Side-chain choices in a nanobody against a DUF4142 protein

An isoleucine sits among alanine, valine and charged residues on a helical face of the target, a DUF4142 domain-containing protein from Rhodanobacteraceae. All structures and outcomes described here come from computation, with nothing measured in the laboratory.

Target: MRTFASLIIALFLAGTASAESARSSAADTDFVRKASSGNLTEIALGKLAADQASSDDVKKYAAQMVIDHSRSNEQLGKLAGSKGIQIATAPDVAQQQDIDRLKGLDGANFDRAYSDLMLRSHKLTSGLYELEATKGEDTEIRAFAHDTLPLLREHEKLADSLPPF

Starting nanobody: QWQLVESGGGLVQAGGSLRLSCTASGFTLSGLLVAWYRQTAGNEREWVAFIISDDLFSYAKSVKGRFTISRDNAKNTVYLQMNSLKPEDTAVYYCATIRGGVIGEDELDYWGQGTPVTVSS

This is the structural model for those sequences.
Amino acid sequence: MRTFASLIIALFLAGTASAESARSSAADTDFVRKASSGNLTEIALGKLAADQASSDDVKKYAAQMVIDHSRSNEQLGKLAGSKGIQIATAPDVAQQQDIDRLKGLDGANFDRAYSDLMLRSHKLTSGLYELEATKGEDTEIRAFAHDTLPLLREHEKLADSLPPF
Amino acid sequence: QWQLVESGGGLVQAGGSLRLSCTASGFTLSGLLVAWYRQTAGNEREWVAFIISDDLFSYAKSVKGRFTISRDNAKNTVYLQMNSLKPEDTAVYYCATIRGGVIGEDELDYWGQGTPVTVSS
Repeated sequence: MRTFASLIIALFLAGTASAESARSSAADTDFVRKASSGNLTEIALGKLAADQASSDDVKKYAAQMVIDHSRSNEQLGKLAGSKGIQIATAPDVAQQQDIDRLKGLDGANFDRAYSDLMLRSHKLTSGLYELEATKGEDTEIRAFAHDTLPLLREHEKLADSLPPF
Repeated sequence: QWQLVESGGGLVQAGGSLRLSCTASGFTLSGLLVAWYRQTAGNEREWVAFIISDDLFSYAKSVKGRFTISRDNAKNTVYLQMNSLKPEDTAVYYCATIRGGVIGEDELDYWGQGTPVTVSS
């Protein structure tokens, strides 16, 4: 970088605001791990629900979750990789326990448990993304969180509209 | 990203079978969700089935066990095998796919023009 920021210089000085805004904080790194773990969990639950749900509405919702969270996790992975941040490679322990619990259910009990979990998890996830969008230090990770929030809010709205079981 | 074309509809007696095809031209179906919907006169479209991959597909309750969705990537085609047909299956059948992105992109649904299926009692 021959400093197109030619003038600035001090970049290698270099410590311009641009250089710092590209750096990730511990909070940004924590967000990336939690966001990716959440995506992997939503994908696993969506695949499970596409197979096990008894309600056609739940099956359609589940397909949407697989598609949207897979695309979001791919985007997050590219962003994280460009910054040397590791994403999660699996659901965490509590998330895996939720997946395992739903595997043991069927019929309306499955549909109710999945729908309740989707409502609760998306409320929590929206809070995580809101915090990063407002308090994150890495400009690109903040933008990712901000730009993903409308999708997460739509997912929550769709879960809330699923029929009662 | 140009066209989906359904074919294979027609008139069949109750208990019979038909195989519908949904072929894409101008874009590749591999890796996309493809869904079948059906519509009777005066009603909204009803979801029938979707396929995301050979291992990830699902069916509406009304058709599960009678219909099978599959994909042939070499022919850029998704099939709906409809067995044990009932008069209630009479509808215009549409295939559709979702092409949109997740963030910052419009999500576009592509629909075929439909293929009519009539199941006589």

Numbering is sequential along each chain and follows no antibody scheme. Initially, that isoleucine, target Ile67, meets binder Leu33 in CDR1 and Ile52 in CDR2, while CDR3 reaches target Arg71. Each design makes replacements in the parent sequence, the best binder so far, and is compared with it.

What do L33Y in CDR1 and I52M and Y59N in CDR2 do together?

Result: Predicted affinity is far lower. No reliable pose emerges. Larger or longer side chains may disturb the packing around target Val66 and Ile67, but no single replacement can be blamed.

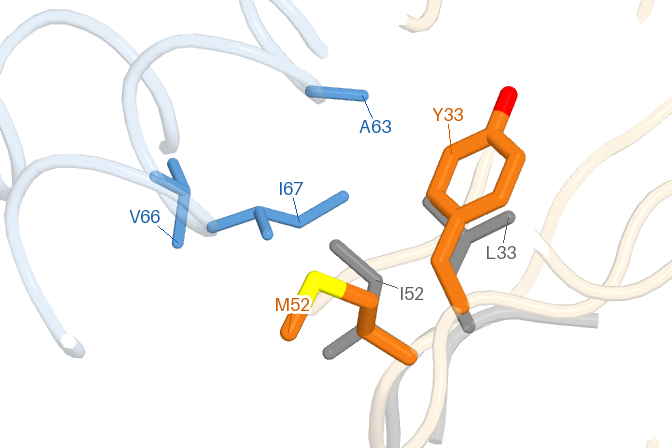
I52M and L33Y near target Ala63, Val66 and Ile67, with old side chains gray, new ones orange and target residues blue. Here and below, any dashes link polar atoms that lie close in one sampled model; some don't hold up in repeat predictions, and the text doesn't count them.

How does I52V fare with G100N and V102R in CDR3?

Result: Predicted affinity is about the same, so the parent sequence stays. Binder position 52 loses its packing and position 100 its backbone hydrogen bond to target Arg71. A new salt bridge from binder Asp55 to target Lys47 may compensate.

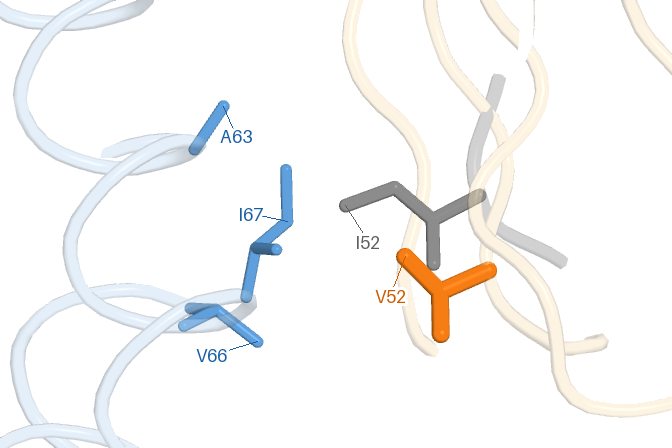
I52V beside target Ala63, Val66 and Ile67.

What follows from S58A in CDR2?

Result: It is computed to be strongly unfavorable. Binder Ser58 rests against target Ala50 and hydrogen-bonds to its backbone, whereas the variant cannot be placed with confidence. Alanine probably gives up the hydroxyl without offering extra packing in return.

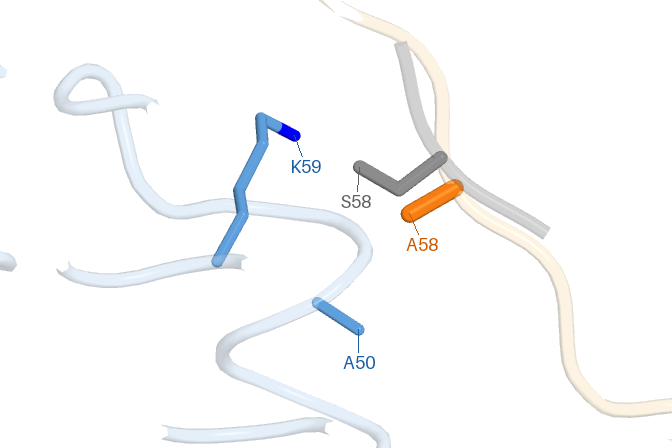
S58A beside target Ala50 and Lys59.

What does G104Y do in CDR3?

Result: Predicted affinity is higher, and G104Y joins the parent sequence. Glycine has no consistent partner, while tyrosine lies against target Leu158. The gain could come from that nonpolar contact or simply from a less flexible loop.

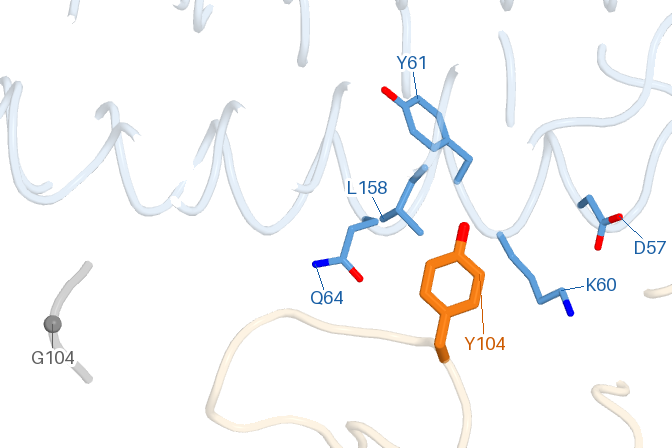
G104Y near target Asp57, Lys60, Tyr61, Gln64 and Leu158, with the earlier binder overlaid on the new pose.

How do L32I and L33I in CDR1 combine with F50W in CDR2?

Result: Predicted affinity is much lower. In the parent, binder Leu33 meets target Ile67 and binder Phe50 covers target Ala63, while binder Leu32 lacks a stable contact. The variant has no dependable pose, perhaps because tryptophan crowds the helix, though its effect is not isolated.

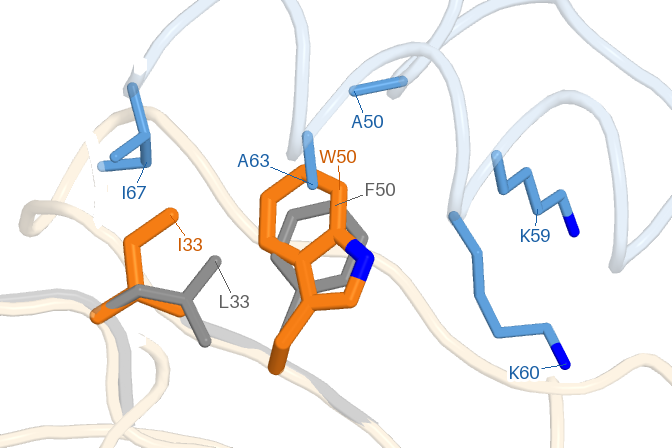
F50W and L33I overlaid on the earlier pose, near target Ala50, Lys59, Lys60, Ala63 and Ile67.

What is the effect of F57Y in CDR2?

Result: It is computed to be neutral and is not kept. Either ring only grazes target Ala50, so the added hydroxyl seems to have little to engage.

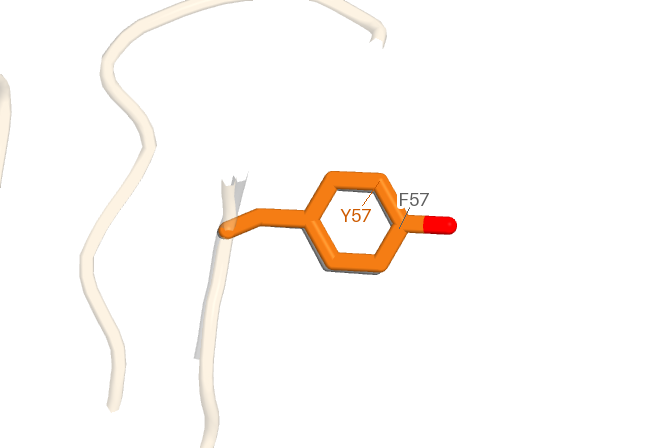
F57Y, with no target residue near enough to draw.

What happens with L56W and Y59D in CDR2 plus I98V in CDR3?

Result: This design is computed to be unfavorable. Binder Trp56 keeps leucine's contacts with target Lys47 and Val66 and adds Gly46 and Ala50. Binder Asp59 retains the backbone hydrogen bond to target Lys59, and binder Val98 loses a faint contact with target Ile67. These contacts do not explain the decline.

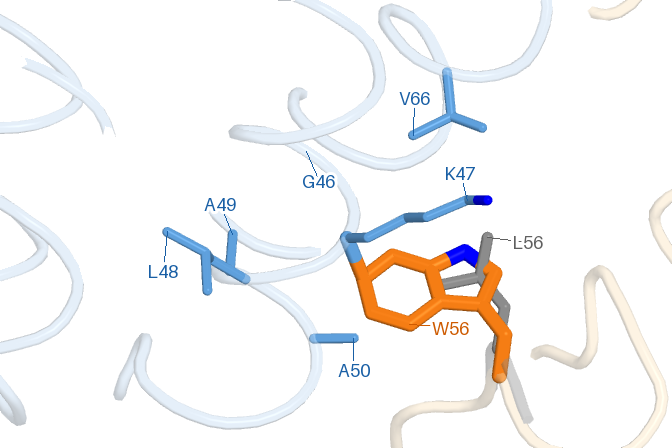
L56W among target Gly46, Lys47, Leu48, Ala49, Ala50 and Val66.

How does CDR3 respond to V102Y, I103L and Y104K?

Result: Predicted affinity hardly changes, and the parent sequence stands. Binder positions 102 and 104 loosen their contacts with target Gln64 and Leu158, respectively. Binder Leu103 keeps the backbone hydrogen bond to Gln64 and adds packing there, possibly balancing those losses.

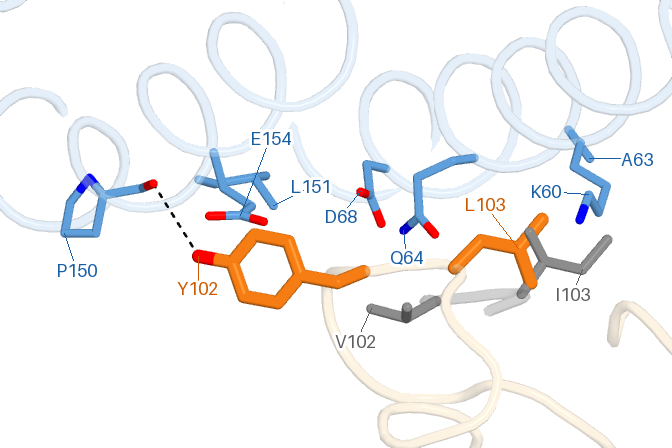
I103L and V102Y near target Lys60, Ala63, Gln64, Asp68, Pro150, Leu151 and Glu154.

What comes of combining S58G, G101Y and Y104F?

Result: The combination is computed to be highly unfavorable. The parent uses these positions to contact target Ala50, Gln64 and Leu158, and the variant finds no convincing pose. Given S58A, losing the serine side chain could be enough.

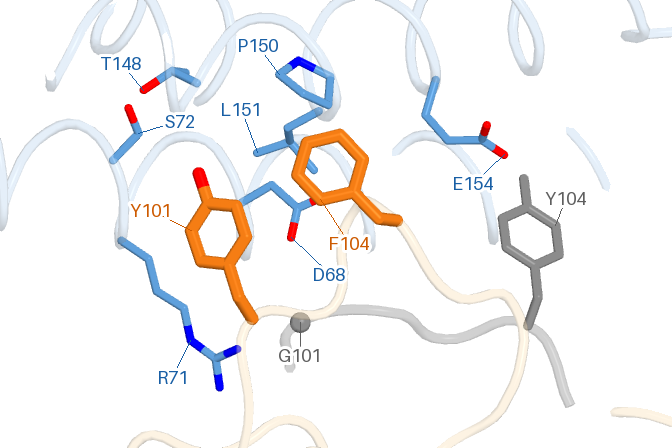
Y104F and G101Y overlaid on the earlier pose, near target Asp68, Arg71, Ser72, Thr148, Pro150, Leu151 and Glu154.

How do I52T, I98F and I103V fare?

Result: Predicted affinity is far lower. Binder Ile52 covers target Ala63, Val66 and Ile67 in the parent, a nonpolar patch that may suit threonine poorly. The variant's placement is uncertain, and either CDR3 replacement could also contribute.

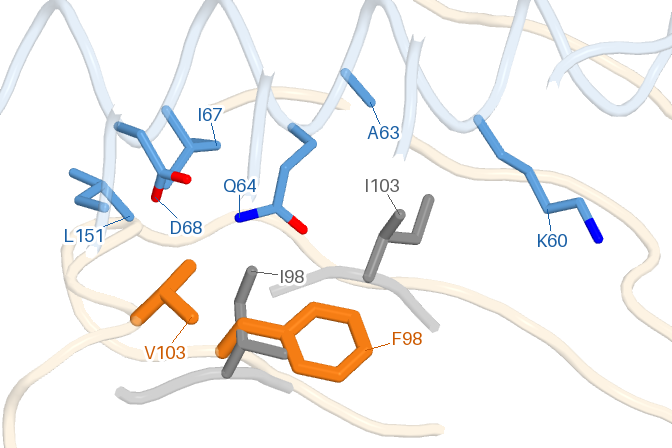
I103V and I98F overlaid on the earlier pose, near target Lys60, Ala63, Gln64, Ile67, Asp68 and Leu151.

What do R99N, G100L and Y104F do in CDR3?

Result: They are computed to be strongly unfavorable. Binder positions 99 and 100 lose their backbone hydrogen bonds to target Arg71, and the latter bonds to target Gln64 instead. Binder Phe104 no longer holds target Leu158, suggesting a rearranged loop.

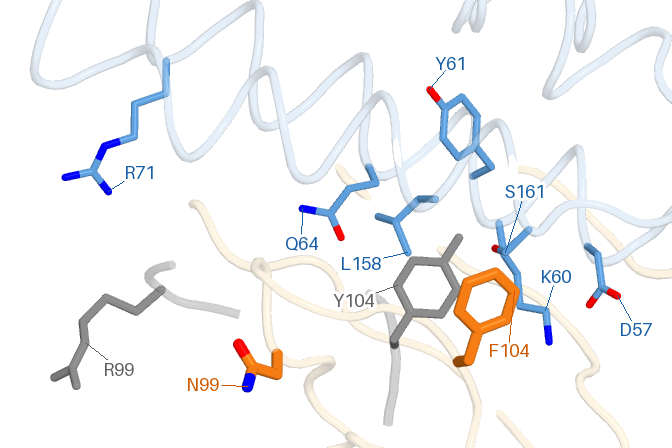
Y104F and R99N near target Asp57, Lys60, Tyr61, Gln64, Arg71, Leu158 and Ser161.

What happens with F50I alone?

Result: This design has much lower predicted affinity. Binder Phe50 lies on target Ala63, and with isoleucine no trustworthy pose appears. A flat ring probably covers the small alanine in a way that a branched chain cannot.

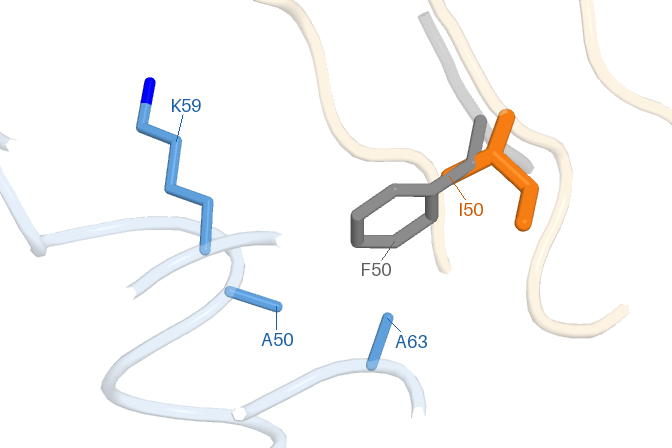
F50I beside target Ala50, Lys59 and Ala63.

How does L56R affect the design?

Result: It is computed to be very unfavorable. Leucine nestles against target Lys47 and Val66, while the arginine variant lacks a reliable pose. A positive charge next to a lysine and a nonpolar valine is a plausible cause.

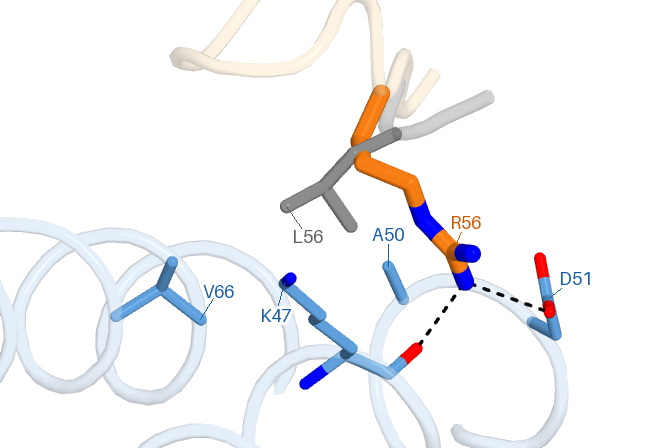
L56R beside target Lys47, Ala50, Asp51 and Val66.

What does G101H change in CDR3?

Result: Predicted affinity stays level, and glycine is retained. Histidine gives up the backbone hydrogen bond to target Gln64 and only brushes target Arg71, while binder Ser58 gains packing on target Ala50. That hydrogen bond appears dispensable here.

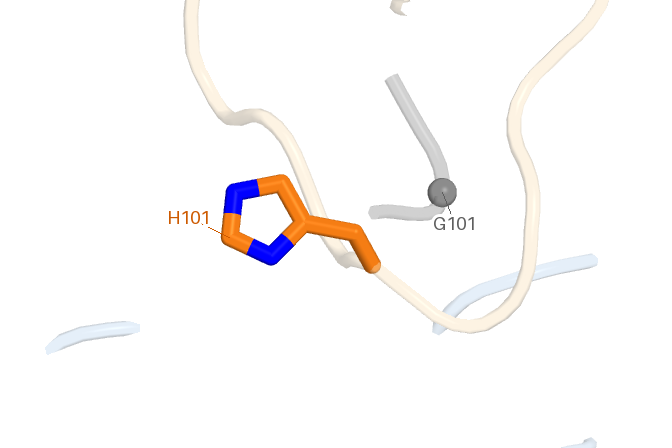
G101H with the earlier binder overlaid on the new pose and no target residue within drawing range.

What follows from Y104M?

Result: The replacement is computed to be neutral, so tyrosine stays. Methionine loses the contact with target Leu158 at no evident cost. The earlier gain may therefore owe more to replacing glycine than to the ring's packing.

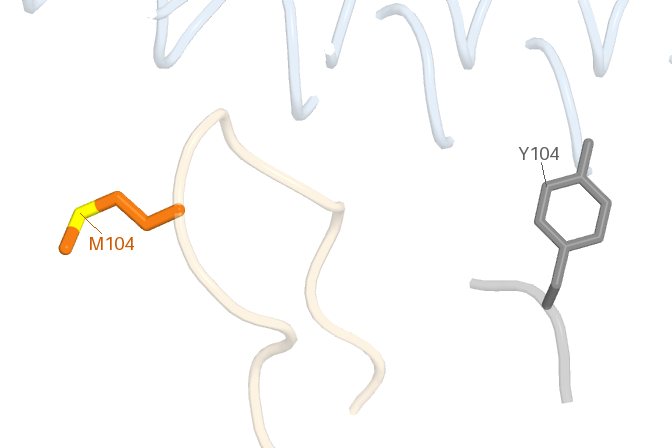
Y104M with the earlier binder overlaid on the new pose and no target residue close enough to show.

What is the effect of I98T in CDR3?

Result: Predicted affinity is far higher, and I98T is carried forward. Isoleucine only skims target Ile67, and threonine has no lasting target contact. Elsewhere, binder Phe50 gains packing on target Lys60, and binder Lys64 forms a salt bridge with target Asp51 and a hydrogen bond to its backbone. Binder Leu33 leaves target Ile67. The benefit seems indirect, perhaps from a shift in how the nanobody sits.

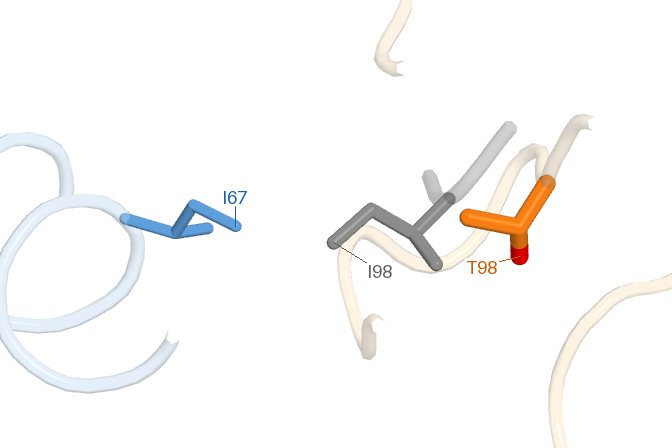
I98T near target Ile67.

How do F57T and S58I in CDR2 combine with V102R?

Result: They are computed to be favorable, and all enter the parent sequence. Binder Ile58 trades serine's hydrogen bond for broader packing across target Ala50, Lys59 and Ala63, while binder Thr57 scarcely reaches Ala50. Where valine only grazes target Gln64, binder Arg102 lies against it and forms salt bridges with target Asp68 and Glu154. Credit cannot be divided, and the earlier design with V102R lacks these bridges, so they seem to depend on context.

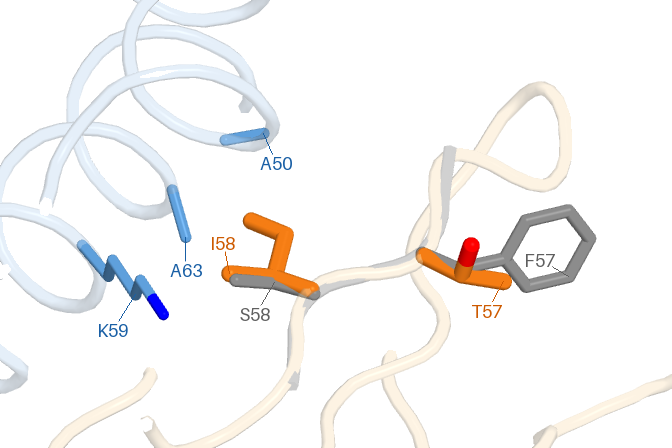
S58I and F57T beside target Ala50, Lys59 and Ala63.

What does I103R do in CDR3?

Result: Predicted affinity is lower, so isoleucine stays. Arginine contacts target Gln64 and Ile67, but binder positions 101 and 103 both lose their backbone hydrogen bonds to Gln64. New contacts from binder Tyr104 to target Lys60 and Tyr61 apparently fail to make up for this.

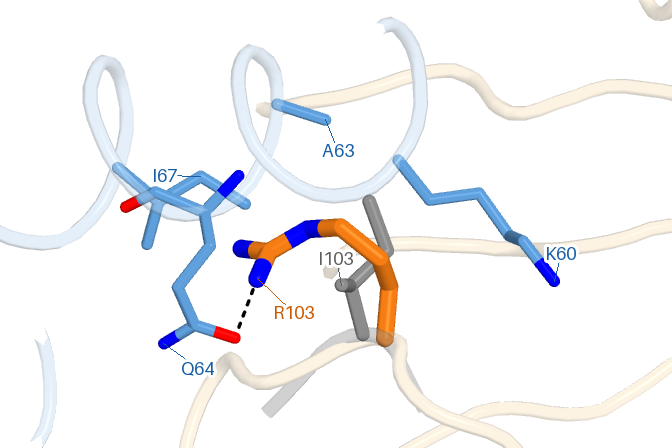
I103R beside target Lys60, Ala63, Gln64 and Ile67.

The best design overall carries F57T, S58I, I98T, V102R and G104Y. Its interface is confidently modelled, and its predicted affinity is far higher than that of the start.

Final nanobody: QWQLVESGGGLVQAGGSLRLSCTASGFTLSGLLVAWYRQTAGNEREWVAFIISDDLTIYAKSVKGRFTISRDNAKNTVYLQMNSLKPEDTAVYYCATTRGGRIYEDELDYWGQGTPVTVSS

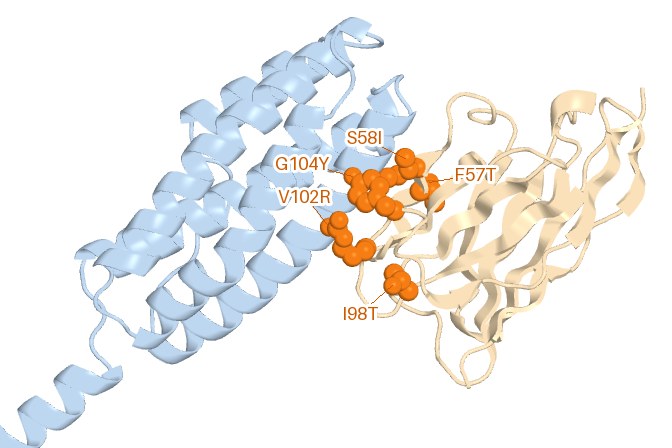
The final complex, with the target pale blue, the binder pale orange and side chains that differ from the start as orange spheres.

Against this target, the predictions favor a nonpolar CDR2 surface over target Ala50, Ala63, Val66 and Ile67: phenylalanine at binder position 50 and aliphatic side chains at 52, 56 and 58. The framework supports it, with binder Trp47 against target Asp56, Lys59 and Lys60, and binder Lys64 paired with target Asp51.

In CDR3, they favor small, polar threonine at 98, arginine at 102 when it can reach target Asp68 and Glu154, and a residue larger than glycine at 104. Isoleucine or leucine at 103 preserves the backbone hydrogen bond to target Gln64. The clearest choices to avoid are isoleucine at binder position 50, alanine at 58, and arginine at 56 or 103.